Editing a nanobody against a FixH family protein from Bacillaceae

Target sequence: MRGLLTTILAFILLVGCSQEDGGNEVSLEMIDVTIDVEDEQQVGELFDLQTWVAQGDDKVEDAHEVLFELWKNGDRDNGEFHEAVHEKDGLYSAPVKVSEDGIYLLQAHVTARDMHVMPTQEIIVGAVSEEEREAFYEDRE

Starting nanobody, numbered sequentially along the chain: QVQLVESGGGLVQAGGSLRLSCAASGFTVSKYFMYWYRQAPGKEREWVAAIVDRIDLKEYADSVKGRFTISRDNAKNTVYLQMNSLKPEDTAVYYCYVDLDLDYWGQGTQVTVSA

Structure prediction before any mutation:
């Protein structure tokens, strides 16, 4: 049900259902949103949250909204939102600085081409014990 | 337990209006993206609108922009979709959705717009 399964079903149905619309130049593919951030970062240092947005071969340079949600694991209620700007070639970025060690989650909220897509990636910031890392990945298996 | 309950669907003539409600429990709607999706018969579910209150953000699919308005009542922990100038192509089951580590969907409410 979450985006991936819906995306697969949408691709299949859109291809099947859209044969009667073959004269129009409208893409029927889901947008691809790929977070591009190194998964280990340093406390107190500026780094860029980044995502690439594409639809098939088309680089989506005109998204209506690209918003990063960044929160410390287990504390999403206190997460931050960072509005991204388009750099070039479908790359969107926002600078951030994180003040506490921890495992963070980054979700890119992208509204474009009549769609909303929201991939999530973890980022390890600063000193995080092996025990905390193991506990995090155990909970997510 | 997280729960989403939609209401407010029904039959309406083209050009009419309906207001959908999504009553939420188990979390605070104002802190998260809340979504409306819809699914017409024989079609894939499609995104309609999103709201996150913390930053006063509202987004709409192009097909509903200017006709639909998403809003919330934080005291009732409820999200609304005001649907104006309804068209037959708006006919669908409308779902409320939130991503809280797991996907939570309501059961849906049927909207039928007659020509």
């Amino acid at each position: 049900m979450r985006g991936l399964l819906t995306t697969i079903l949408a691709f299949i149905l859109l291809v099947g259902c859209s044969q009667e619309d073959g004269g129009n130049e409208v893409s029927l593919e889901m947008i691809d949103v790929t977070i591009d951030v190194e998964d280990e970062q340093q406390v107190g240092e500026l780094f860029d949250l980044q995502t690439w947005v594409a639809q098939g071969d088309d680089k989506v340079e005109d998204a209506h909204e690209v918003l990063f949600e960044l929160w410390k694991n287990g504390d999403r209620d206190n997460g931050e939102f960072h509005e991204a700007v388009h750099e070039k070639d479908g790359l969107y970025s926002a600078p951030v600085k994180v003040s506490e060690d921890g495992i963070y989650l980054l979700q890119a909220h992208v509204t474009a081409r009549d769609m909303h897509v929201m991939p999530t990636q973890e980022i390890i910031v600063g000193a995080v014990s092996e025990e905390e890392r193991e506990a995090f990945y155990e909970d997510r298996e | 337990q997280v729960q989403l309950v939609e209401s407010g669907g029904g039959l309406v003539q083209a050009g009419g209006s309906l207001r959908l409600s999504c009553a939420a429990s188990g979390f605070t709607v104002s802190k998260y993206f809340m979504y409306w999706y819809r699914q017409a018969p024989g079609k894939e579910r499609e995104w309609v609108a999103a709201i996150v209150d913390r930053i006063d953000l509202k987004e709409y699919a192009d097909s509903v922009k200017g006709r639909f308005t998403i809003s919330r009542d934080n005291a009732k922990n409820t999200v609304y979709l005001q649907m104006n100038s309804l068209k037959p192509e708006d006919t669908a089951v409308y779902y409320c959705y939130v991503d809280l580590d797991l996907d939570y969907w309501g059961q849906g409410t049927q909207v039928t717009v007659s020509a």

All structures and effects described here come from computation, and none has been measured by experiment.

1. What does V52Q do in the nanobody's CDR2? The variant ranks higher than the starting design and becomes the baseline. Val52 packs against the target's Phe81, and Gln52 does the same. Glutamine is longer and more polar and may fit beside the ring more comfortably, but it shows no new interaction that would explain the gain.

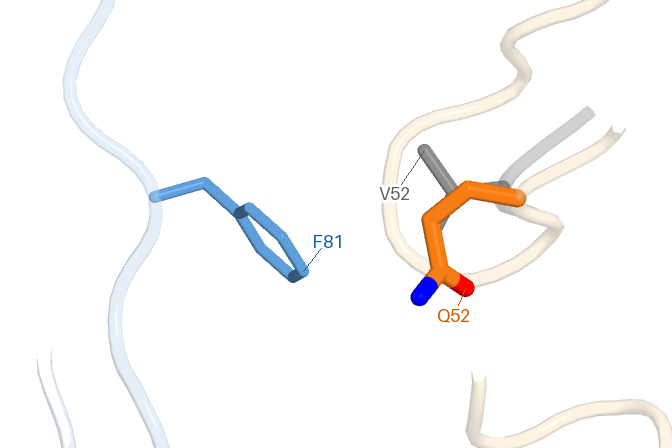
V52Q beside the target's Phe81, with the old side chain in gray, the new one in orange and target residues in blue. Only one of the repeated predictions is pictured each time, with dashes for its possible hydrogen bonds; a bond that most other predictions lack is treated as absent in the text.

2. How does Y97S in CDR3 compare with this baseline? It ranks lower. Tyr97 only grazes the target's Met118, and Ser97 has no lasting contact. The backbone of the binder's Leu100 gains a hydrogen bond to the target's Arg76, but the binder's Tyr35 loses its hydrogen bonds to His109 and His116. The large ring may therefore help by supporting the binder residues around it.

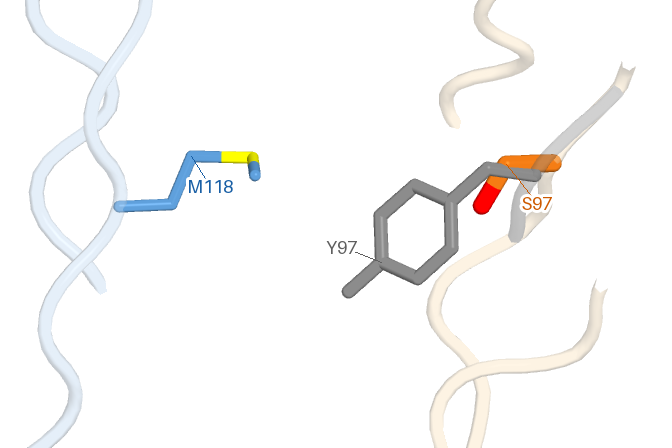
Y97S, shown with the target's Met118.

3. What happens with D99A+L100Y, also in CDR3? Predicted affinity is much lower, and the variant cannot be placed on the target with confidence. In the baseline, Asp99 hydrogen-bonds to the target's Gln107 and, through its backbone, to Arg76, which Leu100 just brushes. Alanine removes a carboxylate while tyrosine adds bulk next door, and either could be responsible.

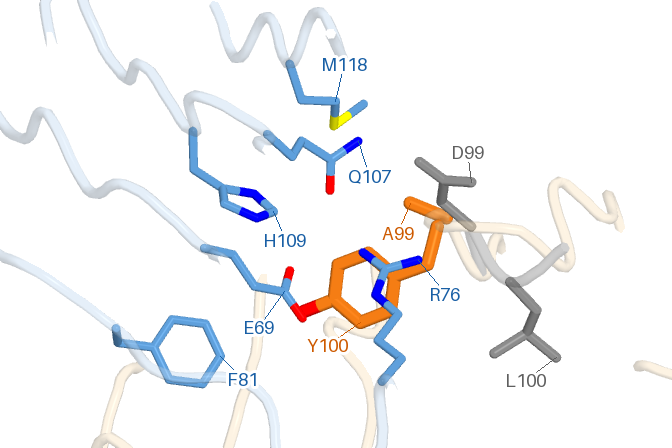
D99A+L100Y laid onto the baseline's pose, with target residues including Arg76 and Gln107.

4. What is the effect of Y32N+F33V in CDR1? The variant underperforms badly in silico and yields no reliable binding pose. Tyr32 normally rests on the target's Arg76 and hydrogen-bonds to Asp77, while Phe33 covers Leu67, Phe81 and His109. The smaller replacements probably cannot span these surfaces, although their separate costs are unknown.

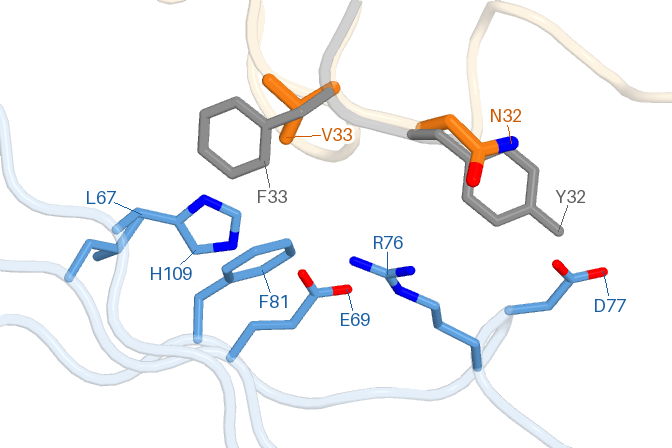
Y32N+F33V laid onto the baseline's pose, with target residues including Leu67, Arg76, Asp77, Phe81 and His109.

5. Where does R54G in CDR2 rank? It ranks far lower than the baseline. Arg54 hydrogen-bonds to the backbone of the target's Gly79 and lies against Phe81, whereas Gly54 makes no steady contact. Arginine seems to suit this spot because its long side chain can pack on a ring while its tip donates a hydrogen bond to a loop.

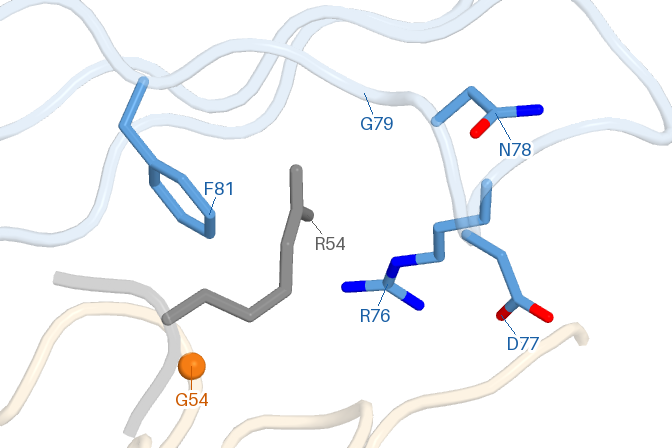
R54G beside the target's Arg76 to Gly79 and Phe81.

6. How does Y35M+R54W, spanning CDR1 and CDR2, fare? Its predicted affinity is far lower, and its position on the target is uncertain. The baseline's Tyr35 hydrogen-bonds to the target's His109 and His116 and packs on His116 and Met118. Methionine has no hydroxyl for such bonds, and tryptophan lacks the flexible reach that takes Arg54 to Gly79. Both edits may contribute to the drop.

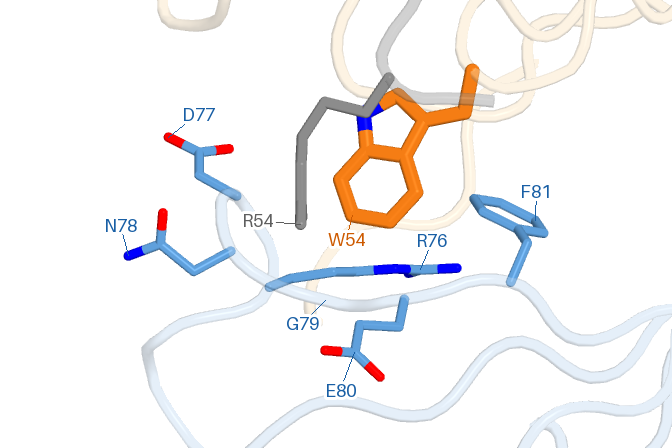
R54W, shown with the target's Arg76 to Phe81.

7. What comes of Y97Q+L100M in CDR3? This variant ranks much lower. Gln97 gives up the light touch of Tyr97 on the target's Met118. Met100 forms a backbone hydrogen bond to the target's Arg76, which Leu100 only skims, and the binder's Asp99 gains a salt bridge to the same arginine. These contacts do not explain so large a fall. Losing the ring at 97 may play a part, as with Y97S, but the pair cannot be separated.

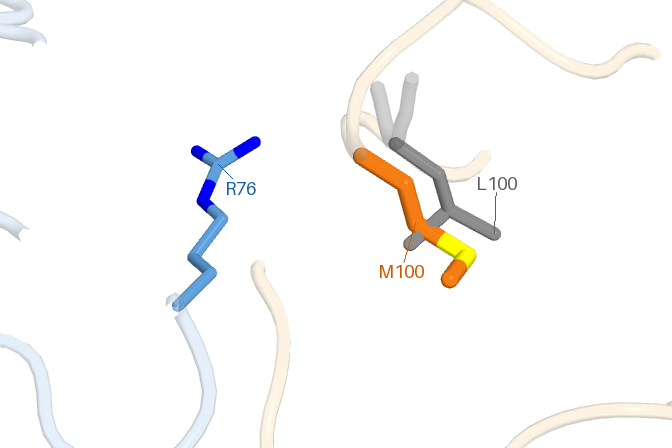
L100M next to the target's Arg76.

8. What about R54G+I55V in CDR2? The pair underperforms the baseline in silico. Gly54 again lacks the arginine's contacts with the target's Gly79 and Phe81. Val55, a carbon shorter than isoleucine, stays on Phe81 but no longer reaches Leu67, and the binder's Lys31 loses a salt bridge to Asp77. The fall is smaller than with R54G alone, which suggests that valine softens it, though the contacts do not show how.

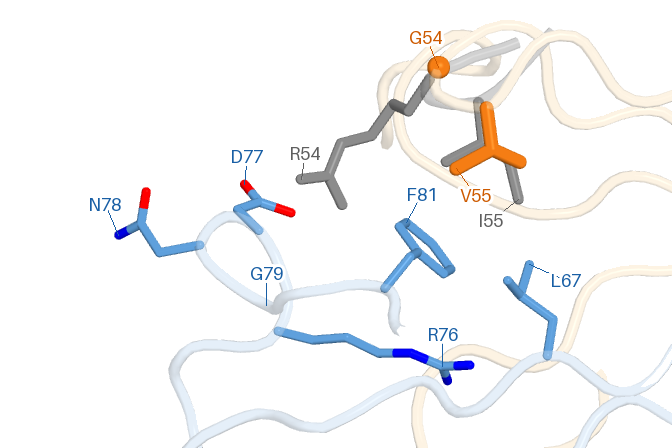
R54G+I55V with target residues including Leu67, Gly79 and Phe81.

9. How does E59Y in CDR2 affect the design? Predicted affinity is lower. Glu59 sits close to the target's Glu65, a pairing of like charges, and Tyr59 removes that pairing and packs on His116. Both changes look helpful, but the binder's Ile55 also loses its packing on Leu67. The bulky ring may shift CDR2 enough to outweigh the relief from repulsion.

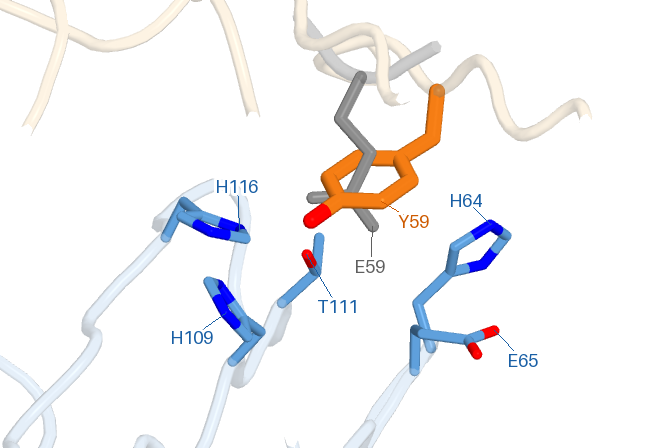
E59Y among the target's His64, Glu65, His109, Thr111 and His116.

10. What follows from Y32A+R54D, in CDR1 and CDR2? The variant ranks far lower, with no dependable pose. Alanine lacks the ring and hydroxyl that Tyr32 presents to the target's Arg76 and Asp77. Aspartate is short and cannot donate the hydrogen bond that Arg54 gives to Gly79, and it brings negative charge toward a loop that already carries Asp77. Either change could plausibly unsettle the binder here.

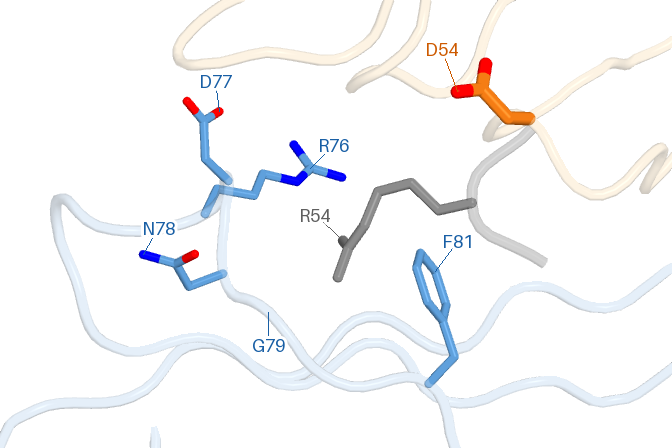
R54D laid onto the baseline's pose, beside the target's Arg76 to Gly79 and Phe81.

11. How does Q52D+D56S in CDR2 perform? It underperforms by a wide margin in silico. Asp52 hardly reaches the target's Phe81, on which Gln52 packs, and position 56 has no steady contact before or after. The binder's Arg54 trades its hydrogen bond to Gly79 for a salt bridge with Glu69, while Phe33 loses Leu67 and Tyr35 loses its bond to His116. A short, charged side chain beside Phe81 may disturb the wider interface, though Q52D is not tested alone.

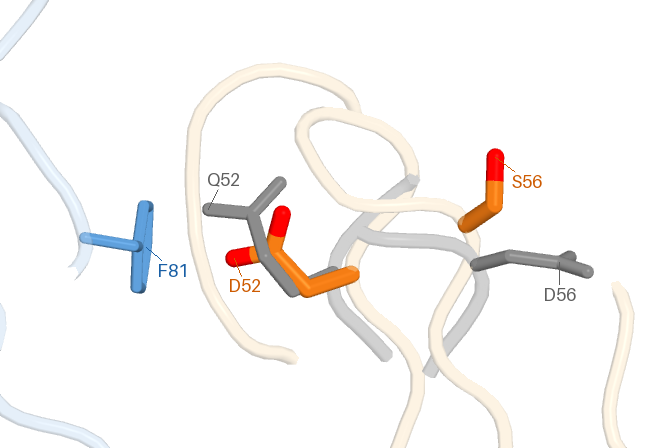
Q52D+D56S, shown with the target's Phe81.

12. What does Y32F+D56S, in CDR1 and CDR2, change? The variant ranks about level with the baseline, which stays in place. Phe32 keeps the packing on the target's Arg76 but, lacking a hydroxyl, drops the hydrogen bond to Asp77. Ser56, like Asp56, has no steady partner. The ring may be enough in this setting, or the edits may offset each other. The result also points toward Q52D as the likelier cause of the previous variant's fall.

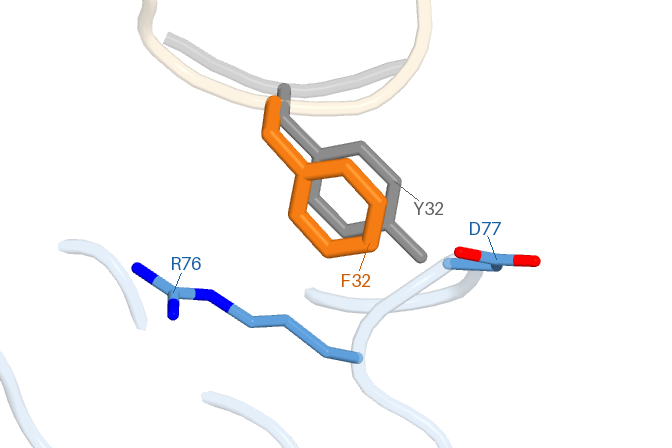
Y32F beside the target's Arg76 and Asp77.

13. How does R54N in CDR2 compare? Its predicted affinity is lower. Asn54 holds neither the target's Gly79 backbone nor Phe81, and the binder's Tyr35 loses its hydrogen bond to His116. Asparagine can donate hydrogen bonds, but it is probably too short to stand in for arginine.

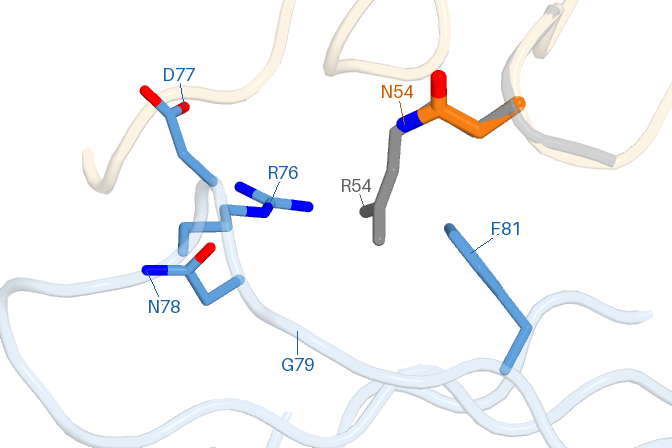
R54N with the target's Arg76 to Gly79 and Phe81.

14. What is the result of Y97L in CDR3? The variant ranks lower. Leu97 brushes the target's Met118 just as Tyr97 does, so the contacts leave the loss unexplained. Together with the serine and glutamine variants, it suggests that the position needs tyrosine's size or shape and that hydrophobicity alone is insufficient.

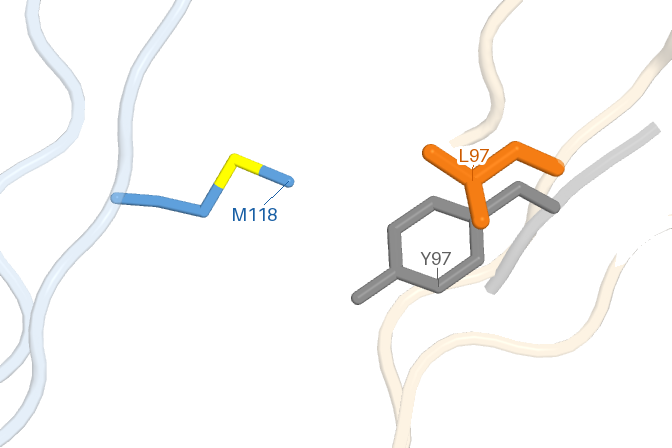
Y97L near the target's Met118.

15. Where does F33N+Y35W in CDR1 stand? It ranks much lower, and no binding pose is predicted with confidence. Asparagine puts a small polar group where Phe33 packs on the target's Leu67, Phe81 and His109. Tryptophan is aromatic, but it is larger than Tyr35 and lacks the hydroxyl suited to bonding with His109 and His116. A gap at one position or crowding at the other could account for the result.

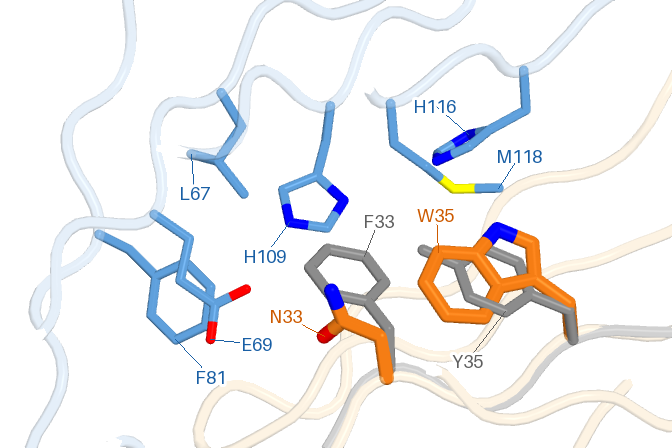
F33N+Y35W laid onto the baseline's pose, with target residues including Leu67, Phe81, His109, His116 and Met118.

16. What does V29F+I55V, in CDR1 and CDR2, bring? It outperforms the baseline by a wide margin in silico and takes its place. Position 29 has no steady target contact with either side chain, and Val55 keeps the target's Phe81 while letting go of Leu67. The gains appear elsewhere in the binder: Thr28 hydrogen-bonds to Asp77, and Asp99 and Asp101 form salt bridges with Arg76. Meanwhile Lys31 loses its salt bridge to Asp77, and Tyr35 its hydrogen bond to His116. Phe29 may pack within the nanobody and reposition its loops, but neither edit is tested alone, so the credit belongs to the pair.

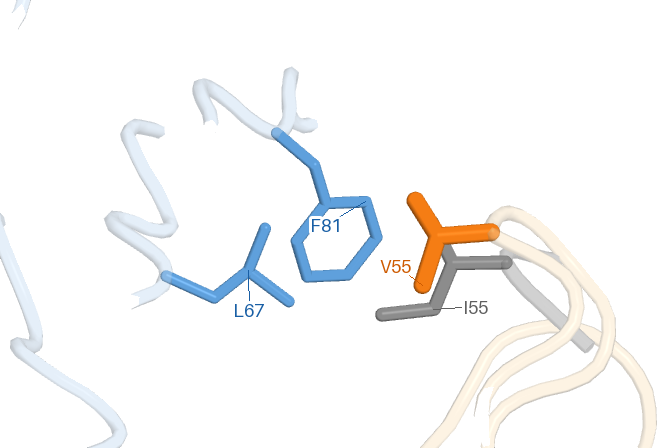
I55V beside the target's Leu67 and Phe81.

17. What does Y32F in CDR1 do on this new baseline? Predicted affinity is far lower. Phe32 packs on the target's Arg76 and Asp77 but cannot make the hydrogen bond from Tyr32 to Asp77. The same edit alongside D56S left the earlier baseline's rank about unchanged, so the hydroxyl's value appears to depend on context. It may matter more once the binder engages this loop more extensively, or D56S may have masked its loss before.

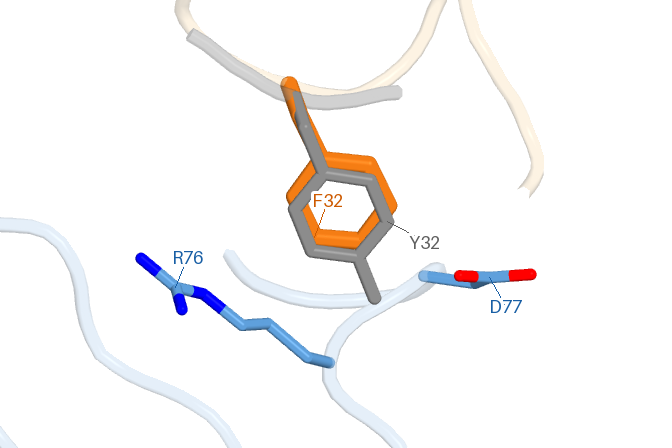
Y32F on the new baseline, with the target's Arg76 and Asp77.

The best design overall carries V29F+V52Q+I55V. It ranks far higher than the starting nanobody, and its interface is predicted with confidence.

Final sequence: QVQLVESGGGLVQAGGSLRLSCAASGFTFSKYFMYWYRQAPGKEREWVAAIQDRVDLKEYADSVKGRFTISRDNAKNTVYLQMNSLKPEDTAVYYCYVDLDLDYWGQGTQVTVSA

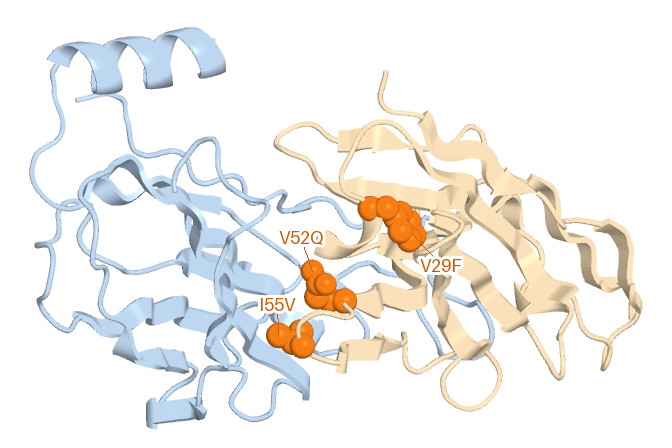
The final complex, with the target in pale blue, the binder in pale orange and the side chains that differ from the start as orange spheres.

So what does this target want from a binder? At its Arg76 and Asp77 loop, the predictions favor both packing and complementary polar groups. The binder's Tyr32 offers a ring to Arg76 and a hydroxyl to Asp77, which Thr28 also bonds. Asp99 and Asp101 pair with Arg76, and Asp99 also bonds to Gln107.

On the target's strands, they favor aromatic side chains: Phe33 over Leu67, Phe81 and His109, and Tyr35 bonding to His109 while packing on His116 and Met118. Tyr97 at the edge of Met118 outranks every replacement tried. The framework's Trp47 covers Thr111, Met115 and His116, although no variant tests it. Around the target's Phe81, the preferred set is glutamine at binder position 52, a long arginine at 54 that also reaches the Gly79 backbone, and valine at 55, accompanied by phenylalanine at 29.

The predictions disfavor shortening Arg54, replacing Tyr97 and removing the hydroxyl of Tyr32 from the best design. Paired edits that replace Phe33, Tyr35 or Asp99, or put aspartate at 52, also rank poorly. Trading Glu59 for tyrosine to relieve a like-charge pairing is disfavored too. An added contact does not guarantee a higher rank, so each edit is best judged by what it does to the whole predicted interface.